User: A lone phenylalanine sits among threonine-rich loops at this site on a bacterial phospholipid-binding protein of the PBP family. I have an antibody Fv designed against it.

Target: MLISSNGITNGKIEDCFGGRGKDFNENGVSTYSLPVTITDVPTGTVSFALVLEDKDAYPVTGGFTWIHWLAANITRTELAENESQTAHDFIQGCNSWTSIQGNNQSKELSCFYGGMAPPDQAHIYELHVYALDHLLELQTGFFLNELFRAMDGHILAQASLKGTYEKI

Starting Fv: VH: QVQLQQSGPELVRPGASVKMSCKASGYTFTSYSMHWVKQRPGQALEWIGMIRPRSGETTLNQKFRGKATLNVDKSSNTAYMQLSSLTSEDSAVYYCAREDLRLDYWGQGTTLTVSS VL: DIQMTQSPASLSASVGETVTITCRASENIKKSLTWYQQKQGKSPQLLVYNADSLAEGVPSRFSGSGSGTQFSLKINSLQPEDFGGYFCQHFDIGLVTFGGGTKLEVK

Computed backbone of the complex, before any changes:
């Protein structure tokens, strides 16, 4: 299984997918989601889940990865730009802006893609995609732990894609 | 738009071999598996096997091992199936179908008639 | 190997009627079931995937349901273009399995 994104050129995430873009929610979080293409999918794949995270946030947060996007029950192999805001055919979980560290932002704003916003230096962001043998029994607003518990024993393949985004 | 164009009808004698083609257009050929399916007149669909065009890796239904051979030509975006040692039981329509999580696009079918 | 048993094998109905076709799996397949329509002399066309999700362009009078071992395809208010063949299908490890089919004929 392979993943790619037209939003990542030579290992760099384009500005529009983060804090140097133009699209923000009312709390100032970037909302314009990365496109994703999935190829060489295992036979028997029913759905995908994805996790976009920033492990380079660890020194800034005092010991936490930052979750930028959780999605599940994706039943297609291509996501266009901004589908976090525009699509209705998959479910999305809470990004880390719902946490105390993210000022407890509401699920109504934070169960979507939250764009790249490295405050100190360039960060490496990781997009993980999981091919699953069934639809997950989750609802919009799920957390990372609920996603992994639901996926356990059902992952047919996984792949990862990395991209850098410069300091805001 | 995705299209799968199969080769024309074949009339062959028992004991011969036949090779039929499925030409893909409108998508990246190497990114999706190609399946082959048999349908005898008035009967159900029967899965023959699949090929992953990027690697050439194949998976066959055990019933068709030694009967069917699957290949691709990446330069022409074409999948091939060869059937050997033909009998009247091989007279059927044969479909190719693309896998994108499900069999979403099918060729028009190739009719094979093995003469008595 | 997983067996798919489809019923009825044939069904006669009139335009405007509602019909239901069933597919039974020999093992629990969760929601991993696909339905196809095949009109006479034509190739199959995708209708429903994941048991209950309509493929693009499929009219809302079609609906799929079920999970585990029992699945149904329902066609509300039959139209003239709905007559033909219907097949269920499951992806297994190293095998693709089809149901025996249902022939829907005009009464």

How does the antibody meet the site?

Advisor: VH L101, in CDR-H3, rests against that phenylalanine, the target's F48, while other loops reach toward D40 and H134. All structures and binding outcomes here are model predictions, with no assay behind them. Numbering is sequential along each chain, and residues without a VH or VL label are the target's. Each step is compared with the baseline, the best design so far.

User: What does VL K30Y do? This CDR-L1 lysine packs on H134 and hydrogen bonds to both it and H154.

Advisor: Predicted binding is weaker, so the baseline stays. Tyrosine lies against both histidines but hydrogen bonds to neither, suggesting that packing cannot replace a polar contact here.

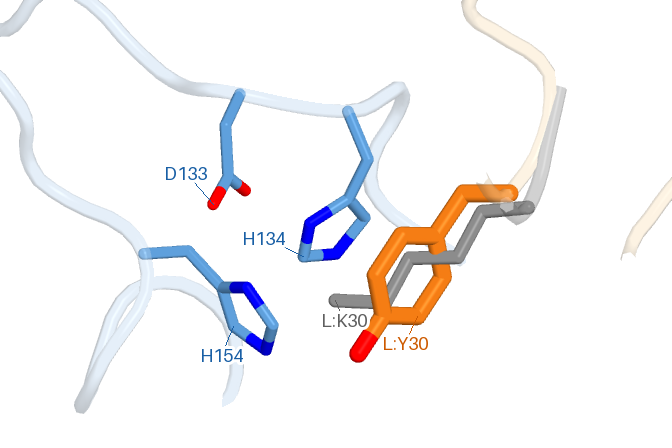
VL K30Y beside D133, H134 and H154, with the old side chain gray, the new one orange and target residues blue. The close-ups each come from a single predicted structure, whose polar contacts are dashed; the text counts only contacts that most of the models share.

User: And VH R54S with VL N50E? The CDR-H2 arginine forms a salt bridge with D40, and the CDR-L2 asparagine grazes V46, T75 and L135.

Advisor: The pair is strongly disfavored by the calculation, which finds no reliable binding arrangement. Losing the salt bridge could be responsible, as could placing a charge near hydrophobic side chains.

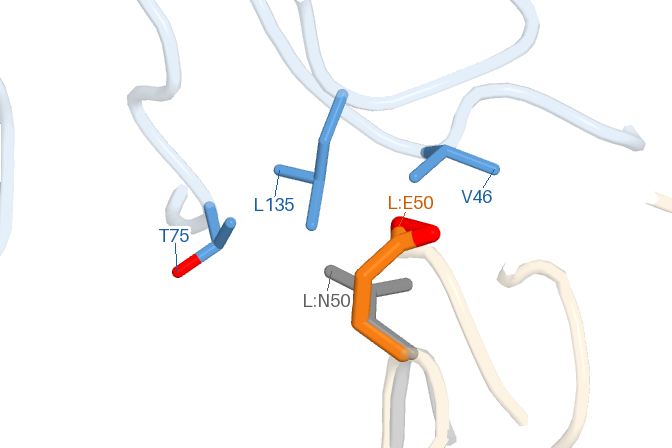
VL N50E with V46, T75 and L135.

User: VH L101 nestles against T45, F48, T75, R76 and T77. How does VH L101Q fare?

Advisor: It is expected to be a much weaker binder, and its placement becomes uncertain. A polar amide probably suits F48 and the neighboring threonine methyl groups poorly.

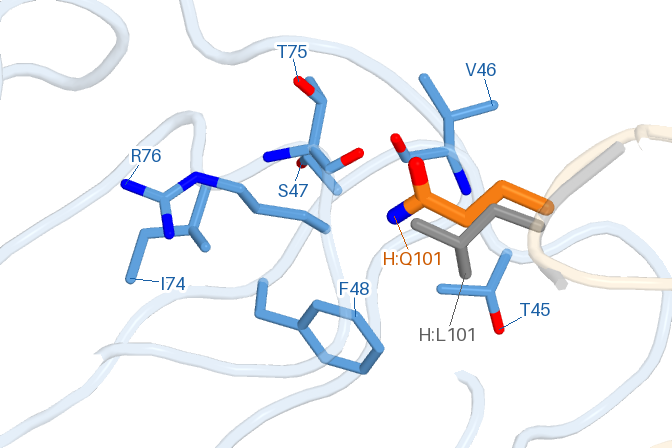
VH L101Q among T45, F48, T75 and R76.

User: VL S32, in CDR-L1, only brushes V46. What about VL S32W?

Advisor: That is a far poorer predicted binder, with no dependable docking. The gap may not accommodate a broad, rigid indole.

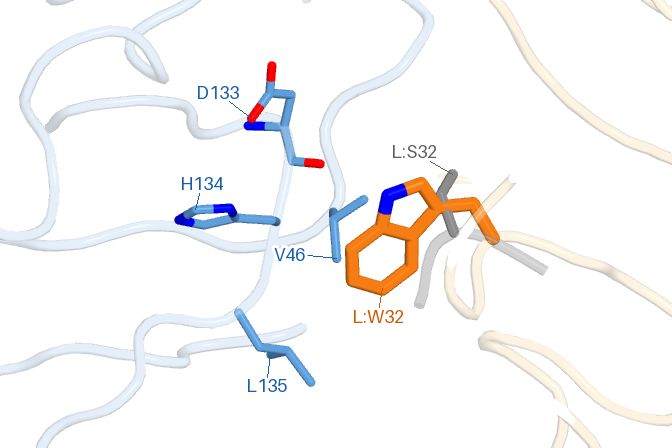
VL S32W near V46, D133, H134 and L135.

User: Suppose VH D100L comes with VL K31Y. The CDR-H3 aspartate hydrogen bonds to T77, and the CDR-L1 lysine skims L135.

Advisor: Predicted binding is much weaker, and the model cannot settle on a complex. Leucine's side chain cannot hydrogen bond to T77, although the tyrosine may also contribute.

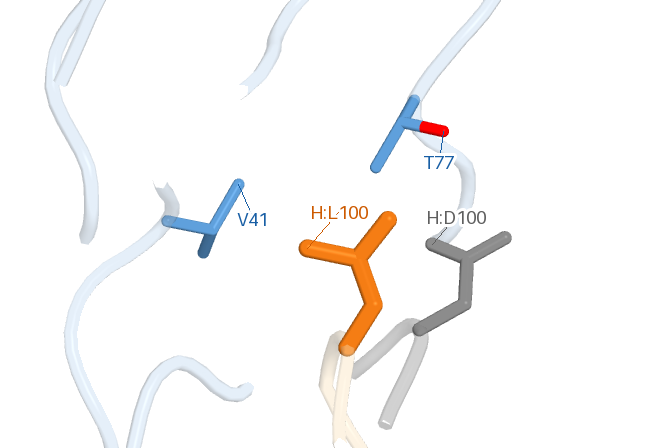
VH D100L with V41 and T77.

User: In CDR-H2, VH R52 hydrogen bonds to the backbone of V41. What happens with VH R52N?

Advisor: The change is predicted to be highly deleterious, leaving the binding geometry unresolved. Asparagine can donate hydrogen bonds too, but is probably too short to reach.

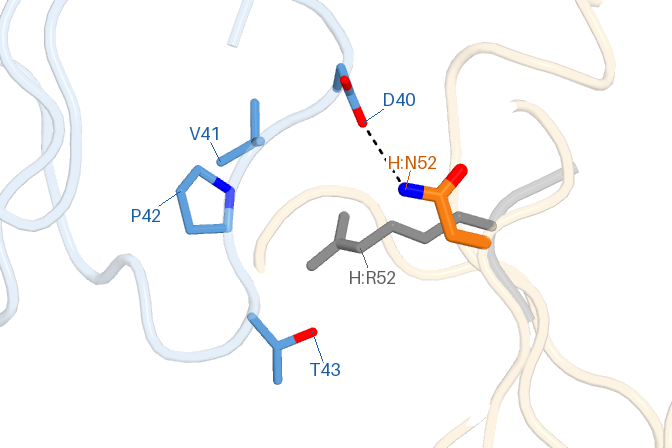
VH R52N beside D40, V41, P42 and T43.

User: How about VH S31G with VH L101F? The CDR-H1 serine touches T39 and makes a backbone-to-backbone hydrogen bond with D40, while the leucine sits against F48.

Advisor: This variant is expected to be a far weaker binder, without a trustworthy placement. Glycine may loosen its loop, or phenylalanine may crowd the leucine's niche; the effects cannot be separated.

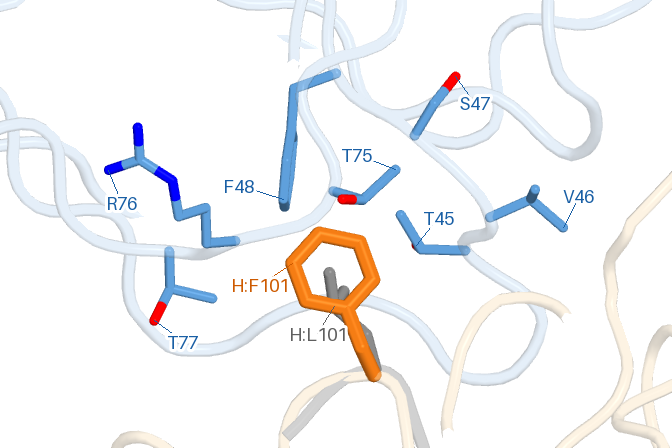
VH L101F among T45, F48, T75 and T77.

User: And VH L101V alone, at that same contact with F48 and the threonines?

Advisor: It is heavily disfavored by the calculation, and no convincing complex emerges. Valine is hydrophobic but shorter and branched nearer the backbone, so shape seems to matter as well as polarity.

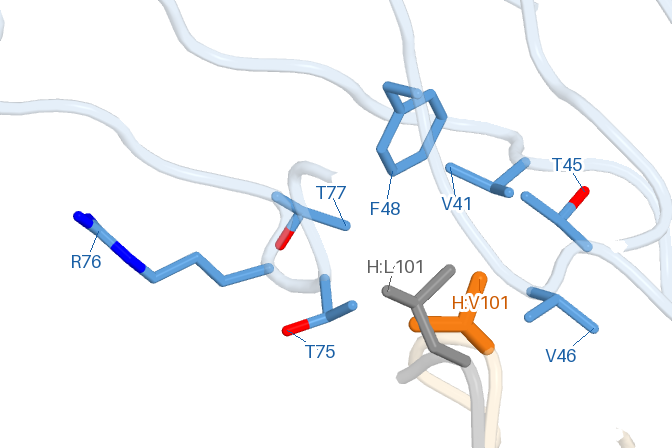
VH L101V among T45, F48, T75 and T77.

User: What about VH Y32M with VH R54G? The CDR-H1 tyrosine lightly touches T77 and E78, and the arginine pairs with D40.

Advisor: The result is a much poorer predicted binder whose position is uncertain. Both variants lacking VH R54 fare badly, which points toward the salt bridge, but each carries another change.

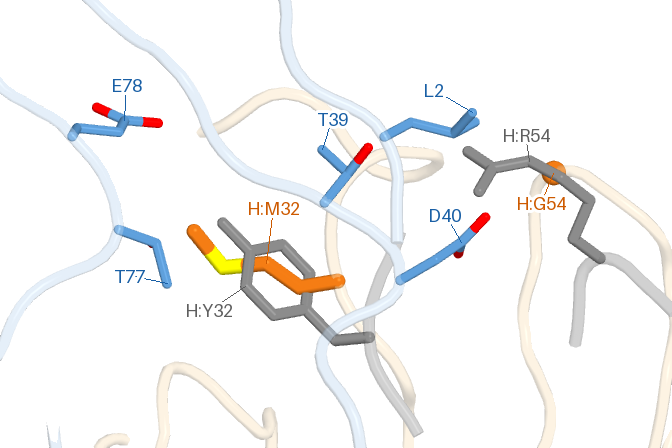
VH R54G and VH Y32M with L2, T39, D40, T77 and E78.

User: VH S31 has its T39 contact and backbone bond to D40. What does VH S31H do?

Advisor: It is predicted to be beneficial and becomes the baseline. Histidine still packs on T39, though the backbone bond disappears. VH Y32 gains a hydrogen bond to E78 and VH R54 now leans on L2, so the benefit may come from the neighbors settling differently.

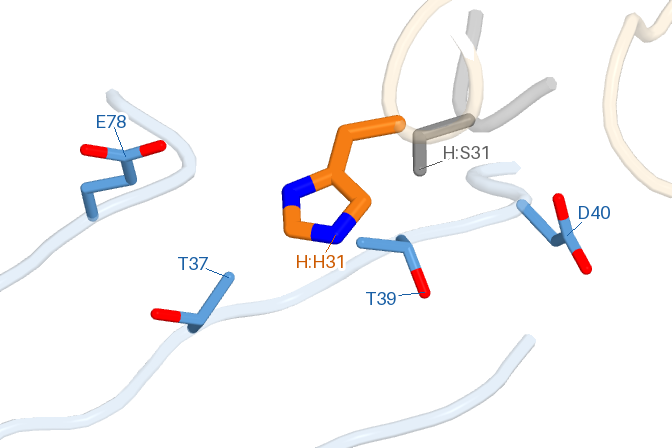
VH S31H near T37, T39, D40 and E78.

User: On that baseline, how do VH L101I and VL S32N fare together? The leucine packs around F48, and the serine just reaches V46.

Advisor: Predicted binding is far weaker, with no reliable docking. Isoleucine branches near the backbone as valine does and may fit poorly, but the asparagine could be responsible too.

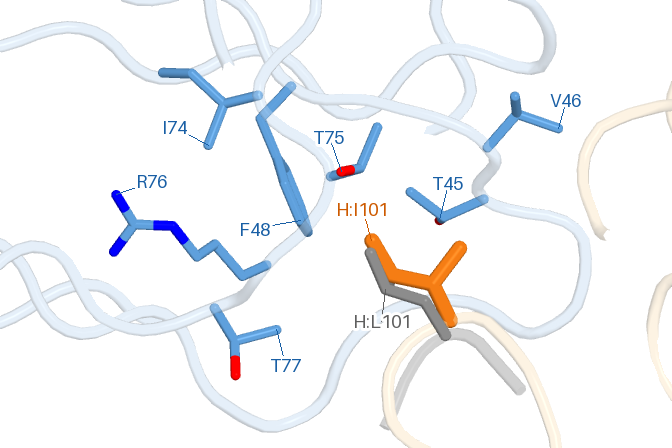
VH L101I among T45, F48, T75 and T77.

User: What about VH E99Y with VL I93Q? The CDR-H3 glutamate hydrogen bonds to T43, while the CDR-L3 isoleucine has no lasting target contact.

Advisor: This is expected to be a stronger binder, and both changes carry forward. Tyrosine packs on T43 and hydrogen bonds to the backbone of P42, G44 and T45, while VL N50 settles against L135. The glutamine stays off the target. Tyrosine's fit along the loop is the likelier cause, though neither change is tested alone.

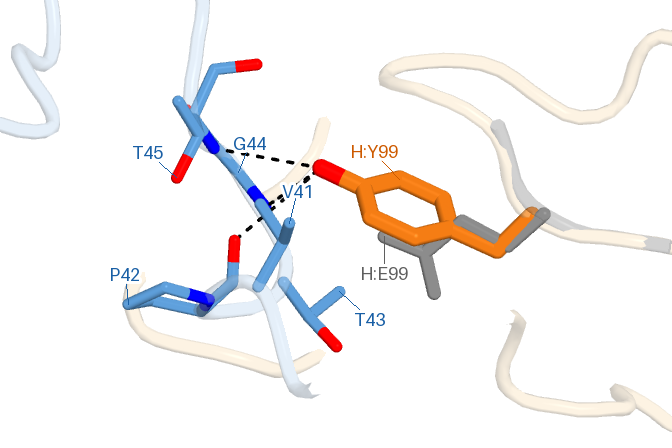
VH E99Y along V41, P42, T43, G44 and T45.

User: And VH R102I with VL S32R? The CDR-H3 arginine hydrogen bonds to the backbone of T75, and the serine grazes V46 and D133.

Advisor: The combination is a poorer predicted binder and is dropped. The new, flexible arginine packs on V46, but isoleucine makes no steady contact and VL N50 loses its packing on L135. Those losses plausibly outweigh the gain.

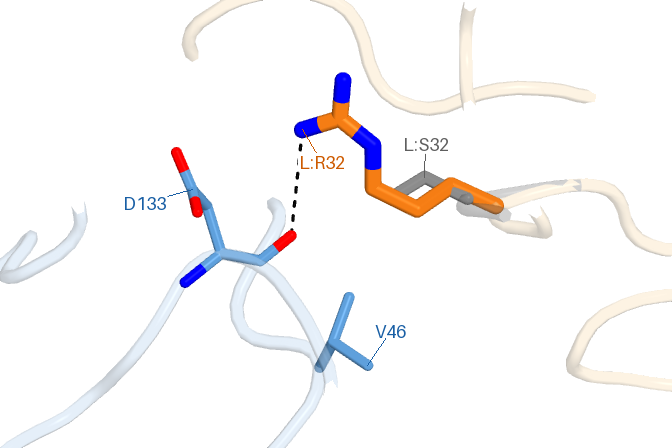
VL S32R with V46 and D133.

User: What happens with VL K30N plus VL N50V? The lysine now packs on H134 and hydrogen bonds to H154, and the asparagine rests on L135.

Advisor: The pair is favored by the calculation and forms the new baseline. VL N30 keeps the H134 packing and hydrogen bonds to the backbone of L135. VL V50 only brushes V46, T75 and L135, while VL K31 now packs on L135. Asparagine may succeed where tyrosine does not by retaining a hydrogen bond, but the credit could belong to either change.

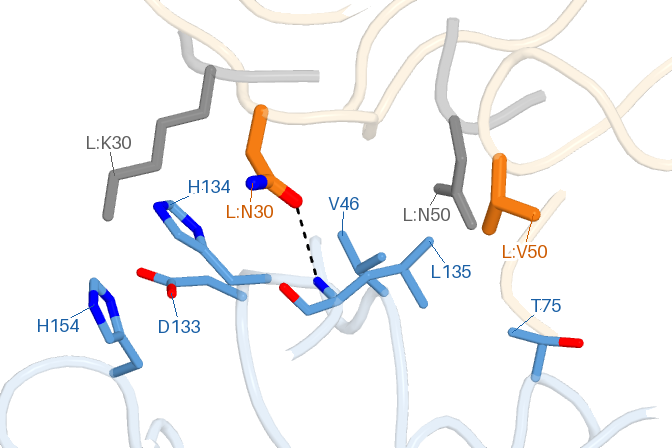
VL K30N and VL N50V with V46, T75, H134, L135 and H154.

User: VH D100 still hydrogen bonds to T77. How does VH D100N do?

Advisor: Predicted binding is much weaker, so the aspartate stays. The T77 bond survives, VH H31 and VH R52 gain hydrogen bonds to the backbone of D40, and VH Y99 packs on P42, while VH R54 loses a hydrogen bond to T39. These contacts do not explain so large a drop. The negative charge may matter, since the leucine variant also lacks it.

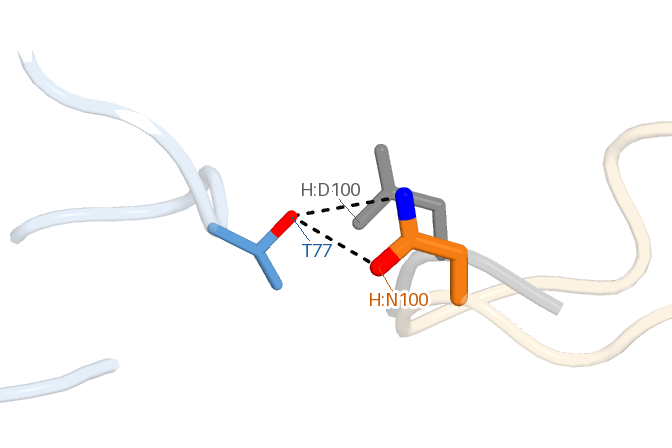
VH D100N beside T77.

User: Which design comes out best?

Advisor: The one carrying VH S31H and E99Y with VL K30N, N50V and I93Q. It is a far better predicted binder than the start, with a confidently modelled interface.

Best Fv: VH: QVQLQQSGPELVRPGASVKMSCKASGYTFTHYSMHWVKQRPGQALEWIGMIRPRSGETTLNQKFRGKATLNVDKSSNTAYMQLSSLTSEDSAVYYCARYDLRLDYWGQGTTLTVSS VL: DIQMTQSPASLSASVGETVTITCRASENINKSLTWYQQKQGKSPQLLVYVADSLAEGVPSRFSGSGSGTQFSLKINSLQPEDFGGYFCQHFDQGLVTFGGGTKLEVK

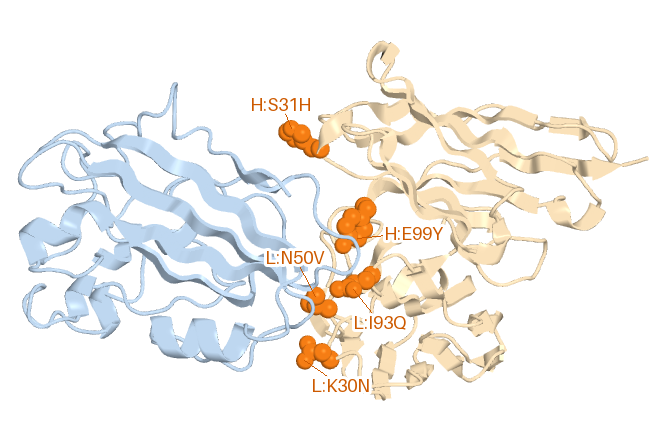
The final complex, with the target pale blue, the binder pale orange and side chains that differ from the start as orange spheres.

User: So what does this target want from a binder?

Advisor: The predictions favor a CDR-H3 with leucine at VH 101 against F48, aspartate at VH 100 by T77 and, on evidence from paired changes, tyrosine at VH 99 along the P42 to G44 backbone and arginine at VH 102 reaching T75. VH R52 supplies a long donor for the V41 backbone, VH R54 a positive charge for D40, and VH H31 and VH Y32 meet T39 and E78. In the light chain, VL F91 covers T43 and G44, VL K31 rests on L135, and VL 30 appears to need a hydrogen-bonding side chain beside H134.

They argue against polar or differently shaped replacements for VH L101, neutralizing VH D100, shortening the CDR-H2 arginines, tryptophan at VL 32 and tyrosine at VL 30.